# Reading the binding surface of an ArsR family regulator, mutant by mutant

Target, an ArsR family transcriptional regulator from Roseicella aquatilis (possibly just one domain of it): MDPKATVSALGALAHEHRLTAYRLLVEAGPDGLPAGAIAERLGTPPSTLTFHLQQLLQAGLVTQRRVSRQIIYAMVPAAMNGLVAYLTENCCGRDTGCGPACEPVALPAACKTSAA

Starting binder, a 65-residue minibinder: SSSSSEWKKVLVESFDKVAKYFKKIAKALEEGMSAEEILKILKSEEFREALKEFRKNLKKFLEGS

The site is mostly an oily helical surface on the target: Leu10, Leu13, Leu19, Val26, Met80, Val84 and Leu87, with Pro77 towards one end. Polar groups sit around it, notably Arg23, Asn81 and the backbone near Ala28. The starting binder covers this surface with its first and third helices. All structures and binding outcomes here are computed, not measured, and any of them could be wrong.

Each mutant is built on the running best, which at first is the starting binder. Numbers run sequentially along each chain.

## 1. D16Q, L58Q and K59S

For the binder in complex with the target, the D16Q, L58Q, K59S variant is predicted to be a strongly affinity-reducing change, so the starting binder stays the running best. Before the change, Asp16 on helix 1 forms a salt bridge with the target's Arg23, and Leu58 on helix 3 sits against Pro77, Met80 and Asn81. Lys59 only grazes Asn81. The model can't place the mutant reliably, so its new contacts are unknown. Glutamine has no charge to offer Arg23 and is polar where leucine was oily, which probably hurts at both positions, though the three replacements can't be separated.

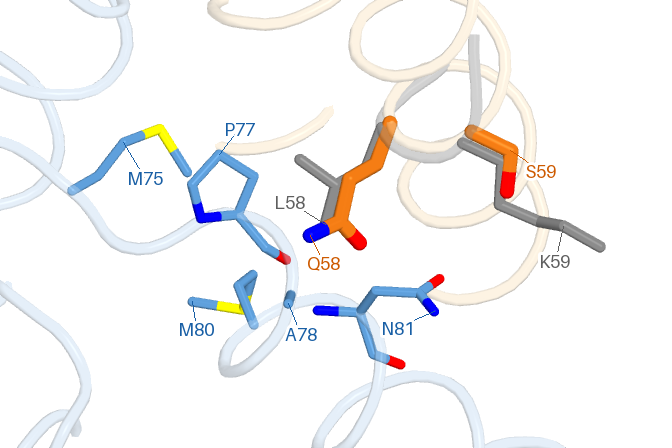
L58Q and K59S modelled on the earlier design's pose, near target residues Pro77, Met80 and Asn81, with the old side chains in gray, the new ones in orange and the target in blue. Only one of the repeated predictions is pictured each time, with dashes for its possible hydrogen bonds; a bond that most other predictions lack is treated as absent in the text.

## 2. K52T

Now, when it comes to K52T, predicted binding to the target stays about where it was, and the replacement is not carried forward. Lys52 is on helix 3 at the rim of the interface, where it makes only light contact with the target's Thr88. Thr52 makes the same light contact. With so little resting on this side chain, swapping a long charged residue for a small polar one plausibly costs nothing.

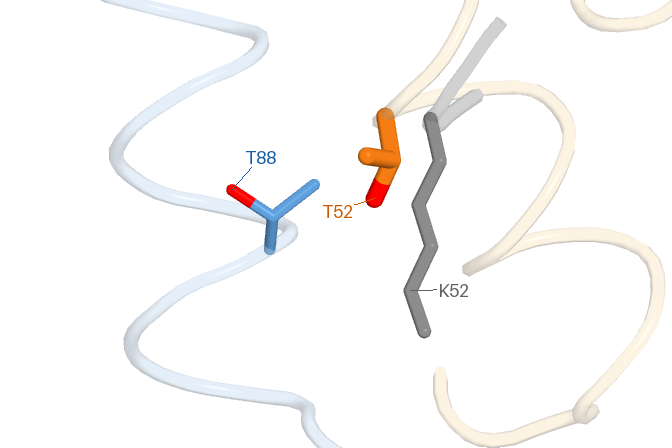
K52T beside the target's Thr88.

## 3. L42F, R55K and L58T

With L42F, R55K and L58T, this binder is predicted to grip the target far worse, and the running best is unchanged. Arg55 on helix 3 hydrogen-bonds to the target's Asn81, pairs with Glu89 and lies against Val84 and Ala85. Leu58 covers Pro77, Met80 and Asn81, while Leu42 on helix 2 only brushes Leu87. The mutant has no trustworthy pose to compare. Threonine is smaller and more polar than leucine, a likely handicap on an oily patch, but the blame can't be divided among the three.

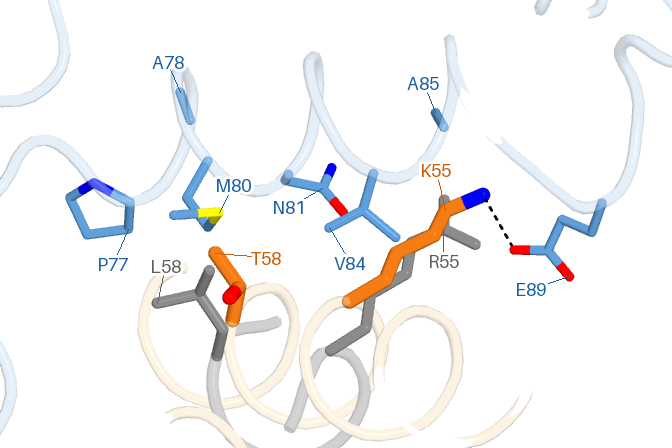
R55K and L58T, with target residues including Pro77, Met80, Asn81, Val84 and Glu89.

## 4. D16N, A26F and L62K

For the D16N, A26F, L62K variant, predicted affinity for the target relative to the running best falls by a large margin, and the mutant is dropped. Asp16 holds the salt bridge to the target's Arg23. Ala26, further along helix 1, is a small residue resting on Ala14, and Leu62 near the end of helix 3 covers Pro77. Again the predicted placement is too uncertain to show what replaces these contacts. Asparagine loses the charge, phenylalanine adds bulk and lysine brings charge to an oily contact. Any of these could contribute.

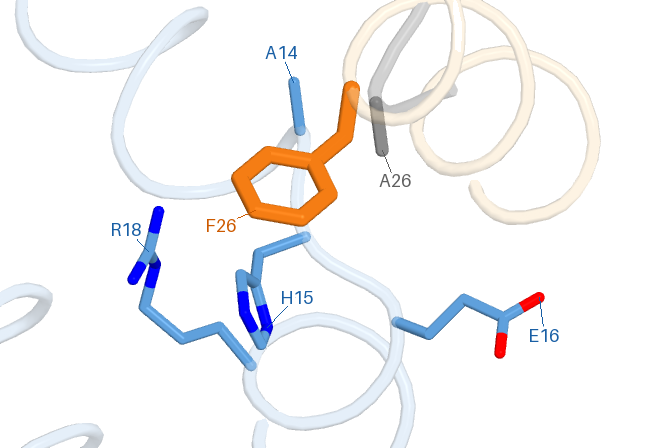
A26F modelled on the earlier design's pose, near the target's Ala14, His15, Glu16 and Arg18.

## 5. L58V

For the binder in complex with the target, the L58V variant is predicted to be an affinity-reducing change, and a large one, so Leu58 stays. This mutant tests the position alone. Leu58 fills the space against the target's Pro77, Met80 and Asn81. Valine is just as oily but smaller, so a likely reason is that it fills that space less well. The model gives no dependable pose to confirm this.

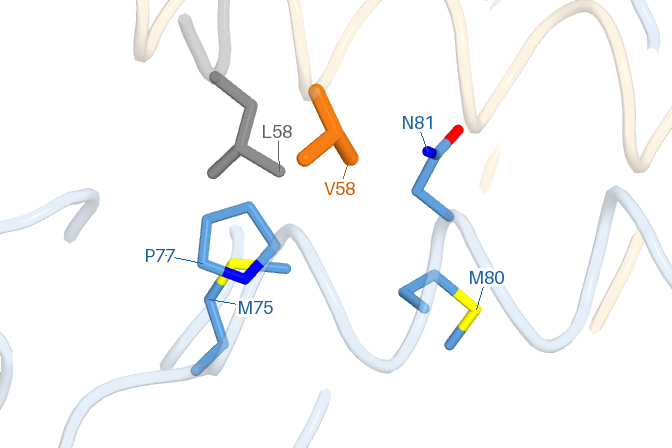
L58V near target residues Met75, Pro77, Met80 and Asn81.

## 6. L51M

Now, when it comes to L51M, predicted binding to the target gets worse, and the running best keeps its leucine. Leu51 sits in the middle of helix 3, against the target's Val84, Leu87 and Thr88. Methionine is also oily, but its unbranched, more flexible side chain may fit this spot less neatly. The new contacts can't be read with confidence, so that remains a guess.

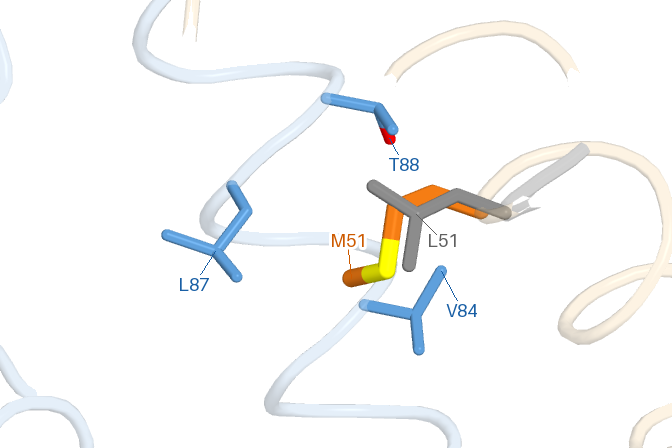
L51M facing the target's Val84, Leu87 and Thr88.

## 7. L29F and R48V

With L29F and R48V, this binder is predicted to grip the target worse, and neither replacement is kept. Both positions are peripheral in the running best: Leu29, late in helix 1, makes slight contact with the target's Ala14, and Arg48, early in helix 3, makes slight contact with Thr88. Phenylalanine adds bulk at one, and valine removes a long charged side chain at the other. With no reliable pose and such thin starting contacts, the interface doesn't explain the loss.

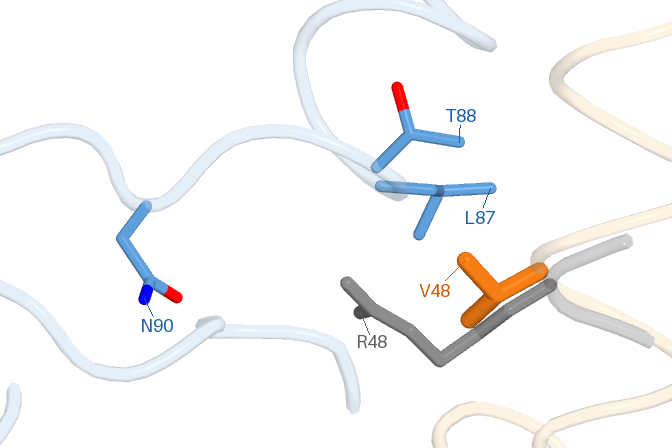
R48V near the target's Leu87, Thr88 and Asn90.

## 8. K8W and F22Y

For the K8W, F22Y variant, predicted affinity for the target relative to the running best falls sharply, and both original residues remain. Lys8, near the start of helix 1, hydrogen-bonds to the backbone of the target's Ala28. Phe22 is surrounded by Leu10, Leu13, Leu19 and Leu87. Tryptophan can't carry lysine's charge, and tyrosine brings a polar hydroxyl among four leucines. Either could be costly, but the pose is unreliable and the pair is tested only together.

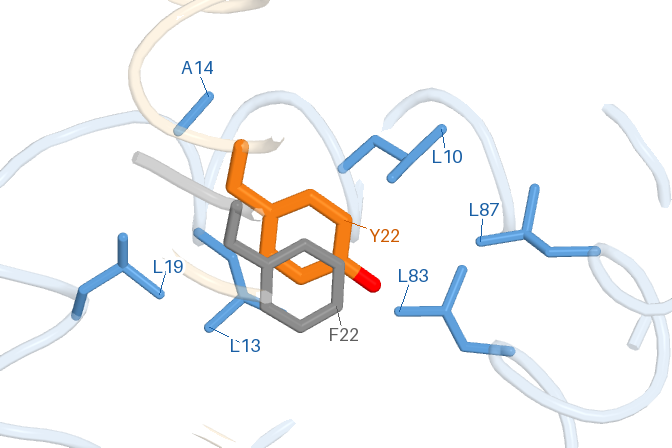
F22Y among target residues including Leu10, Leu13, Leu19 and Leu87.

## 9. L39K and L42M

For the binder in complex with the target, the L39K, L42M variant is predicted to be an affinity-reducing change, and the running best stands. Both positions are on helix 2. In the running best, Leu39 has no lasting contact with the target and Leu42 merely grazes Leu87. Lysine swaps an oily side chain for a charged one, while methionine stays oily. The known contacts are too sparse to explain the drop, and the mutant's own pose is uncertain.

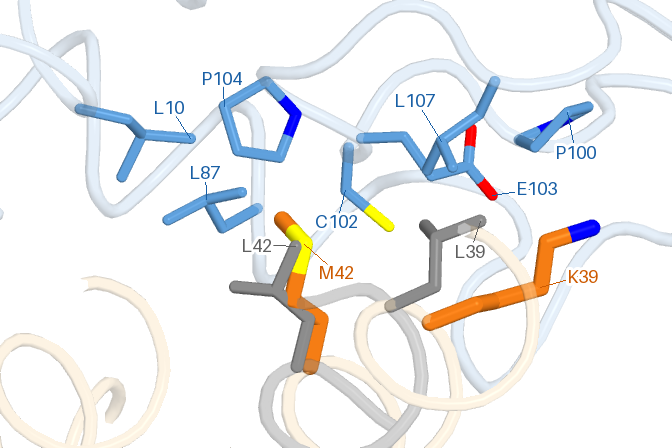
L39K and L42M, with target residues including Leu10, Leu87, Pro104 and Leu107.

## 10. A19M and L51M

Now, when it comes to A19M plus L51M, predicted binding to the target gets much worse, and the mutant is set aside. Ala19 on helix 1 lightly touches the target's Leu19, and Leu51 covers Val84, Leu87 and Thr88. L51M on its own is already predicted to be harmful. Here it comes with a larger residue in place of a small alanine, which may crowd helix 1, although no confident pose is available to check that.

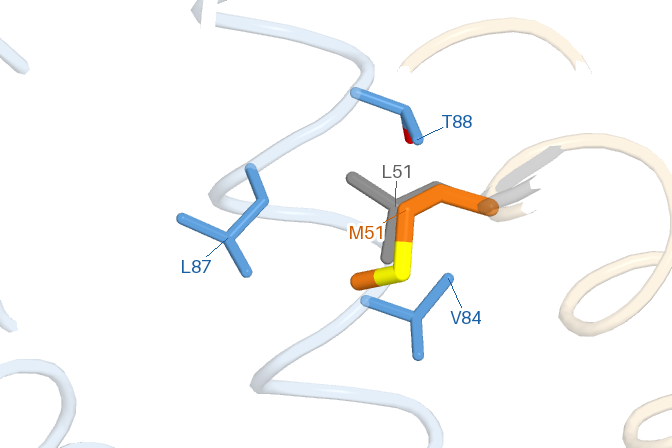
L51M facing the target's Val84, Leu87 and Thr88, from the mutant that also carries A19M.

## 11. K8R, E30K and L42I

With K8R, E30K and L42I, this binder is predicted to grip the target better, and all three replacements join the running best. Lys8 hydrogen-bonds to the backbone of Ala28; Arg8 does so to the backbone of both Glu27 and Ala28. Ile42 still touches Leu87 lightly and now brushes Leu10 too. Residue 30 has no steady target contact before or after. Arginine has more hydrogen-bonding groups than lysine, which suits exposed backbone, but the gain belongs to the set until something separates them.

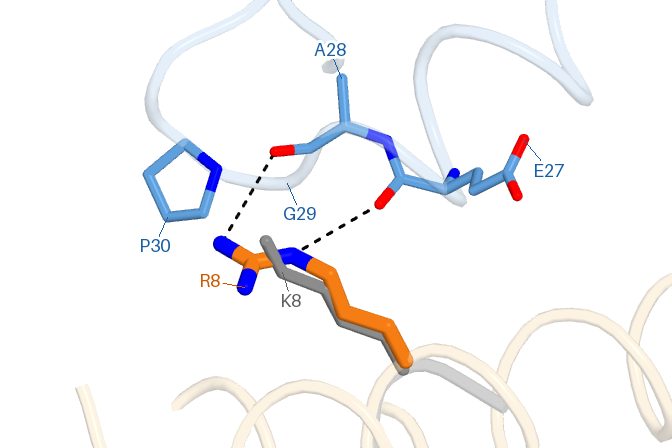
K8R beside the target's Glu27, Ala28, Gly29 and Pro30.

## 12. F15W

For the F15W variant, predicted affinity for the target relative to the running best rises, and Trp15 is carried forward. Phe15, in the middle of helix 1, lies against the target's Leu19, Tyr22, Arg23 and Val26. Trp15 keeps all four and adds Leu13 and Met80. Its larger aromatic surface is the likely reason, since this is a single replacement. Neighbors shift as well: Phe47 gains Leu87 and Leu58 gains Met75, while Phe22 gives up Leu87 and Phe54 trades Val84 for Val26.

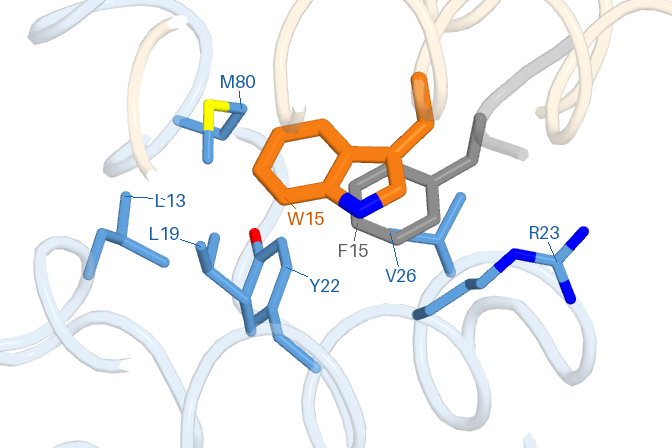
F15W among the target's Leu13, Leu19, Tyr22, Arg23, Val26 and Met80.

## 13. A35F and R55Y

For the binder in complex with the target, the A35F, R55Y variant is predicted to be a strongly affinity-reducing change, and neither replacement is kept. Arg55 lies against the target's Asn81, Val84 and Ala85. Tyr55 holds on to Asn81 and Val84 but loses Ala85. On helix 2, residue 35 has no steady target contact as either alanine or phenylalanine. Losing arginine's positive charge may matter, but one missing contact doesn't account for so large a fall.

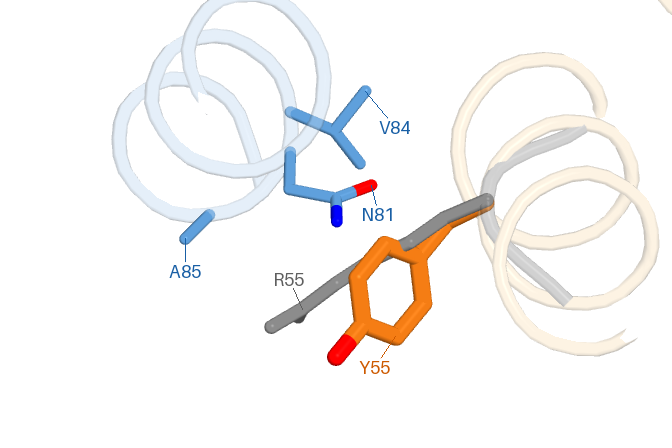
R55Y against the target's Asn81, Val84 and Ala85.

## 14. M33K and S65Q

Now, when it comes to M33K plus S65Q, predicted binding to the target gets better, and both replacements are carried forward. Both residues are in loops, 33 after helix 1 and 65 at the very end of the chain, and neither has a steady target contact before or after. The one listed change is a loss, with Asp16 no longer lying closely against Arg23. The contacts don't explain this improvement.

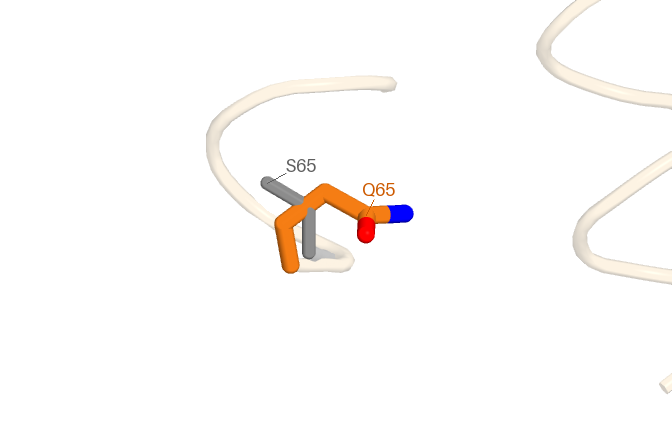
S65Q at the end of the binder chain, with no target residue close enough to be drawn.

## 15. W15F

With W15F, this binder is predicted to grip the target worse, so tryptophan stays. This is the reverse of F15W, made in the updated background. Phe15 keeps Leu19, Tyr22, Arg23 and Val26 but gives up Leu13 and Met80, the same two contacts tryptophan added. Arg8 also loses its hydrogen bond to the backbone of Glu27. Both directions of the swap agree, which supports the inference that the larger aromatic ring suits this surface.

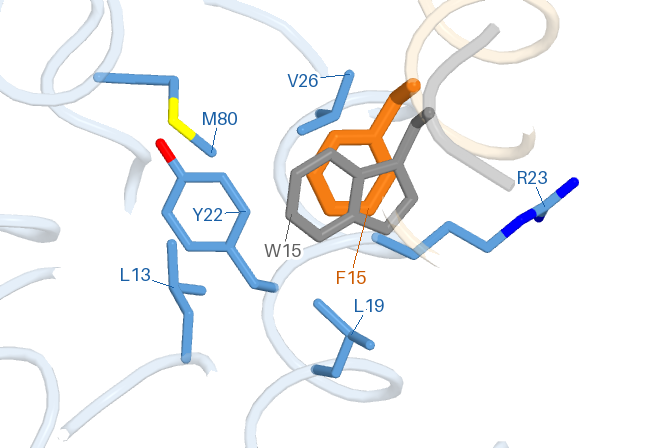
W15F among the target's Leu13, Leu19, Tyr22, Arg23, Val26 and Met80.

## 16. F54L and L58A

For the F54L, L58A variant, predicted affinity for the target relative to the running best falls by a large margin, and the mutant is discarded. Phe54 lies against the target's Val26 and Met80; Leu54 keeps Met80 and swaps Val26 for Val84. Leu58 touches Met75 and Met80, and Ala58 keeps only Met80. Both replacements shrink an oily side chain, which probably leaves the patch less well covered. The fall can't be split between them.

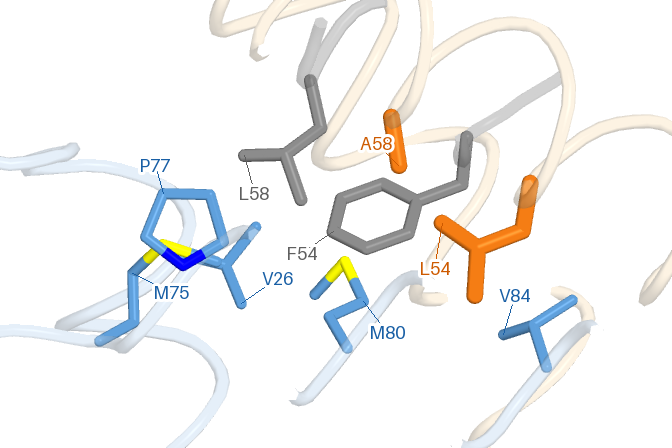
F54L and L58A near the target's Val26, Met75, Pro77, Met80 and Val84.

## 17. I25D and R55N

For the binder in complex with the target, the I25D, R55N variant is predicted to be an affinity-reducing change, and the running best is unchanged. Ile25 on helix 1 sits against the target's Ala14, and Asp25 has no steady contact at all. Asn55 keeps the hydrogen bond to Asn81 and the contact with Val84, but loses Ala85. The whole binder also shifts, and Trp15 comes away from Val26. Aspartate's charge is a poor match for an oily contact, a plausible part of the loss.

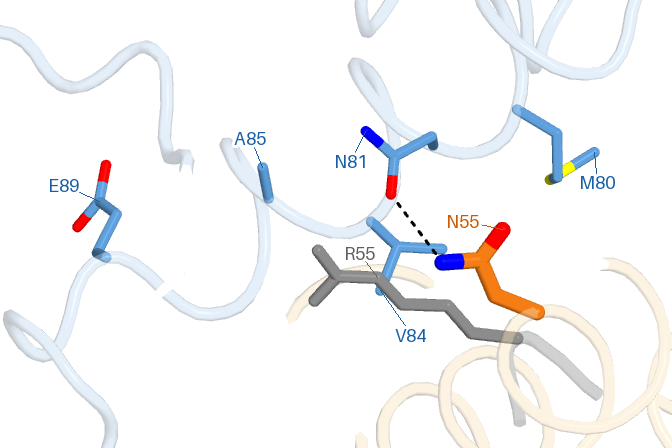
R55N near the target's Met80, Asn81, Val84, Ala85 and Glu89.

## 18. L29M and K52I

Now, when it comes to L29M plus K52I, predicted binding to the target gets better, and both replacements are adopted. Met29 grazes the target's Ala14 just as Leu29 does, and Ile52 grazes Thr88 just as Lys52 does. The one listed gain is elsewhere, where Ala35 on helix 2 now rests on Leu107. That may help, but the replaced residues' own contacts don't explain the result.

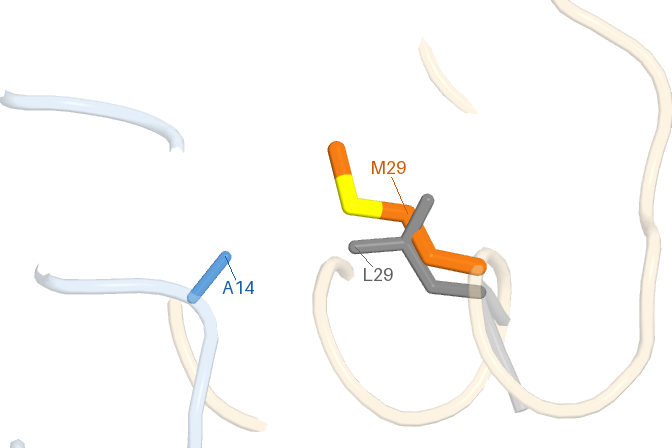
L29M beside the target's Ala14.

## The overall best

The last mutant is the overall best, predicted to bind far better than the starting binder. It carries K8R, F15W, L29M, E30K, M33K, L42I, K52I and S65Q.

Final binder: SSSSSEWRKVLVESWDKVAKYFKKIAKAMKEGKSAEEILKIIKSEEFREALIEFRKNLKKFLEGQ

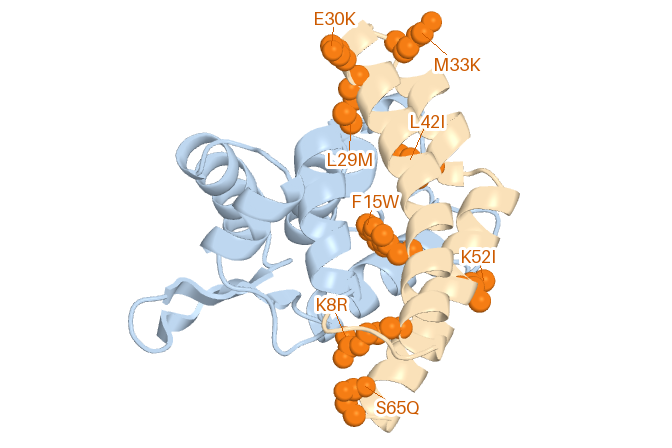
The whole final complex, with the target in pale blue, the binder in pale orange and the side chains that differ from the start as orange spheres.

## What this target wants from a binder

The predictions favor a broad oily face from helices 1 and 3. Position 15 is the clearest case: tryptophan beats phenylalanine in both directions, touching Leu13, Leu19, Tyr22, Arg23, Val26 and Met80. Leucine is favored at 58, where valine alone is costly and every other replacement tried sits in a losing mutant. It is also favored at 51, where methionine alone is worse. Phenylalanine at 22 and 54 and isoleucine at 25 look worth keeping, though they were changed only alongside other residues.

Around that face, charge should match its partner. Asp16 pairs with the target's Arg23, and Arg55 hydrogen-bonds to Asn81; every mutant that changes either one loses, always in company. At position 8, arginine can reach the backbone of Glu27, and it arrived in a winning set.

The rim is more forgiving. Position 52 accepts threonine at no predicted cost, and isoleucine there is part of a gain. What the predictions advise against is trimming the oily side chains on helix 3, or placing polar or charged groups where the target is oily.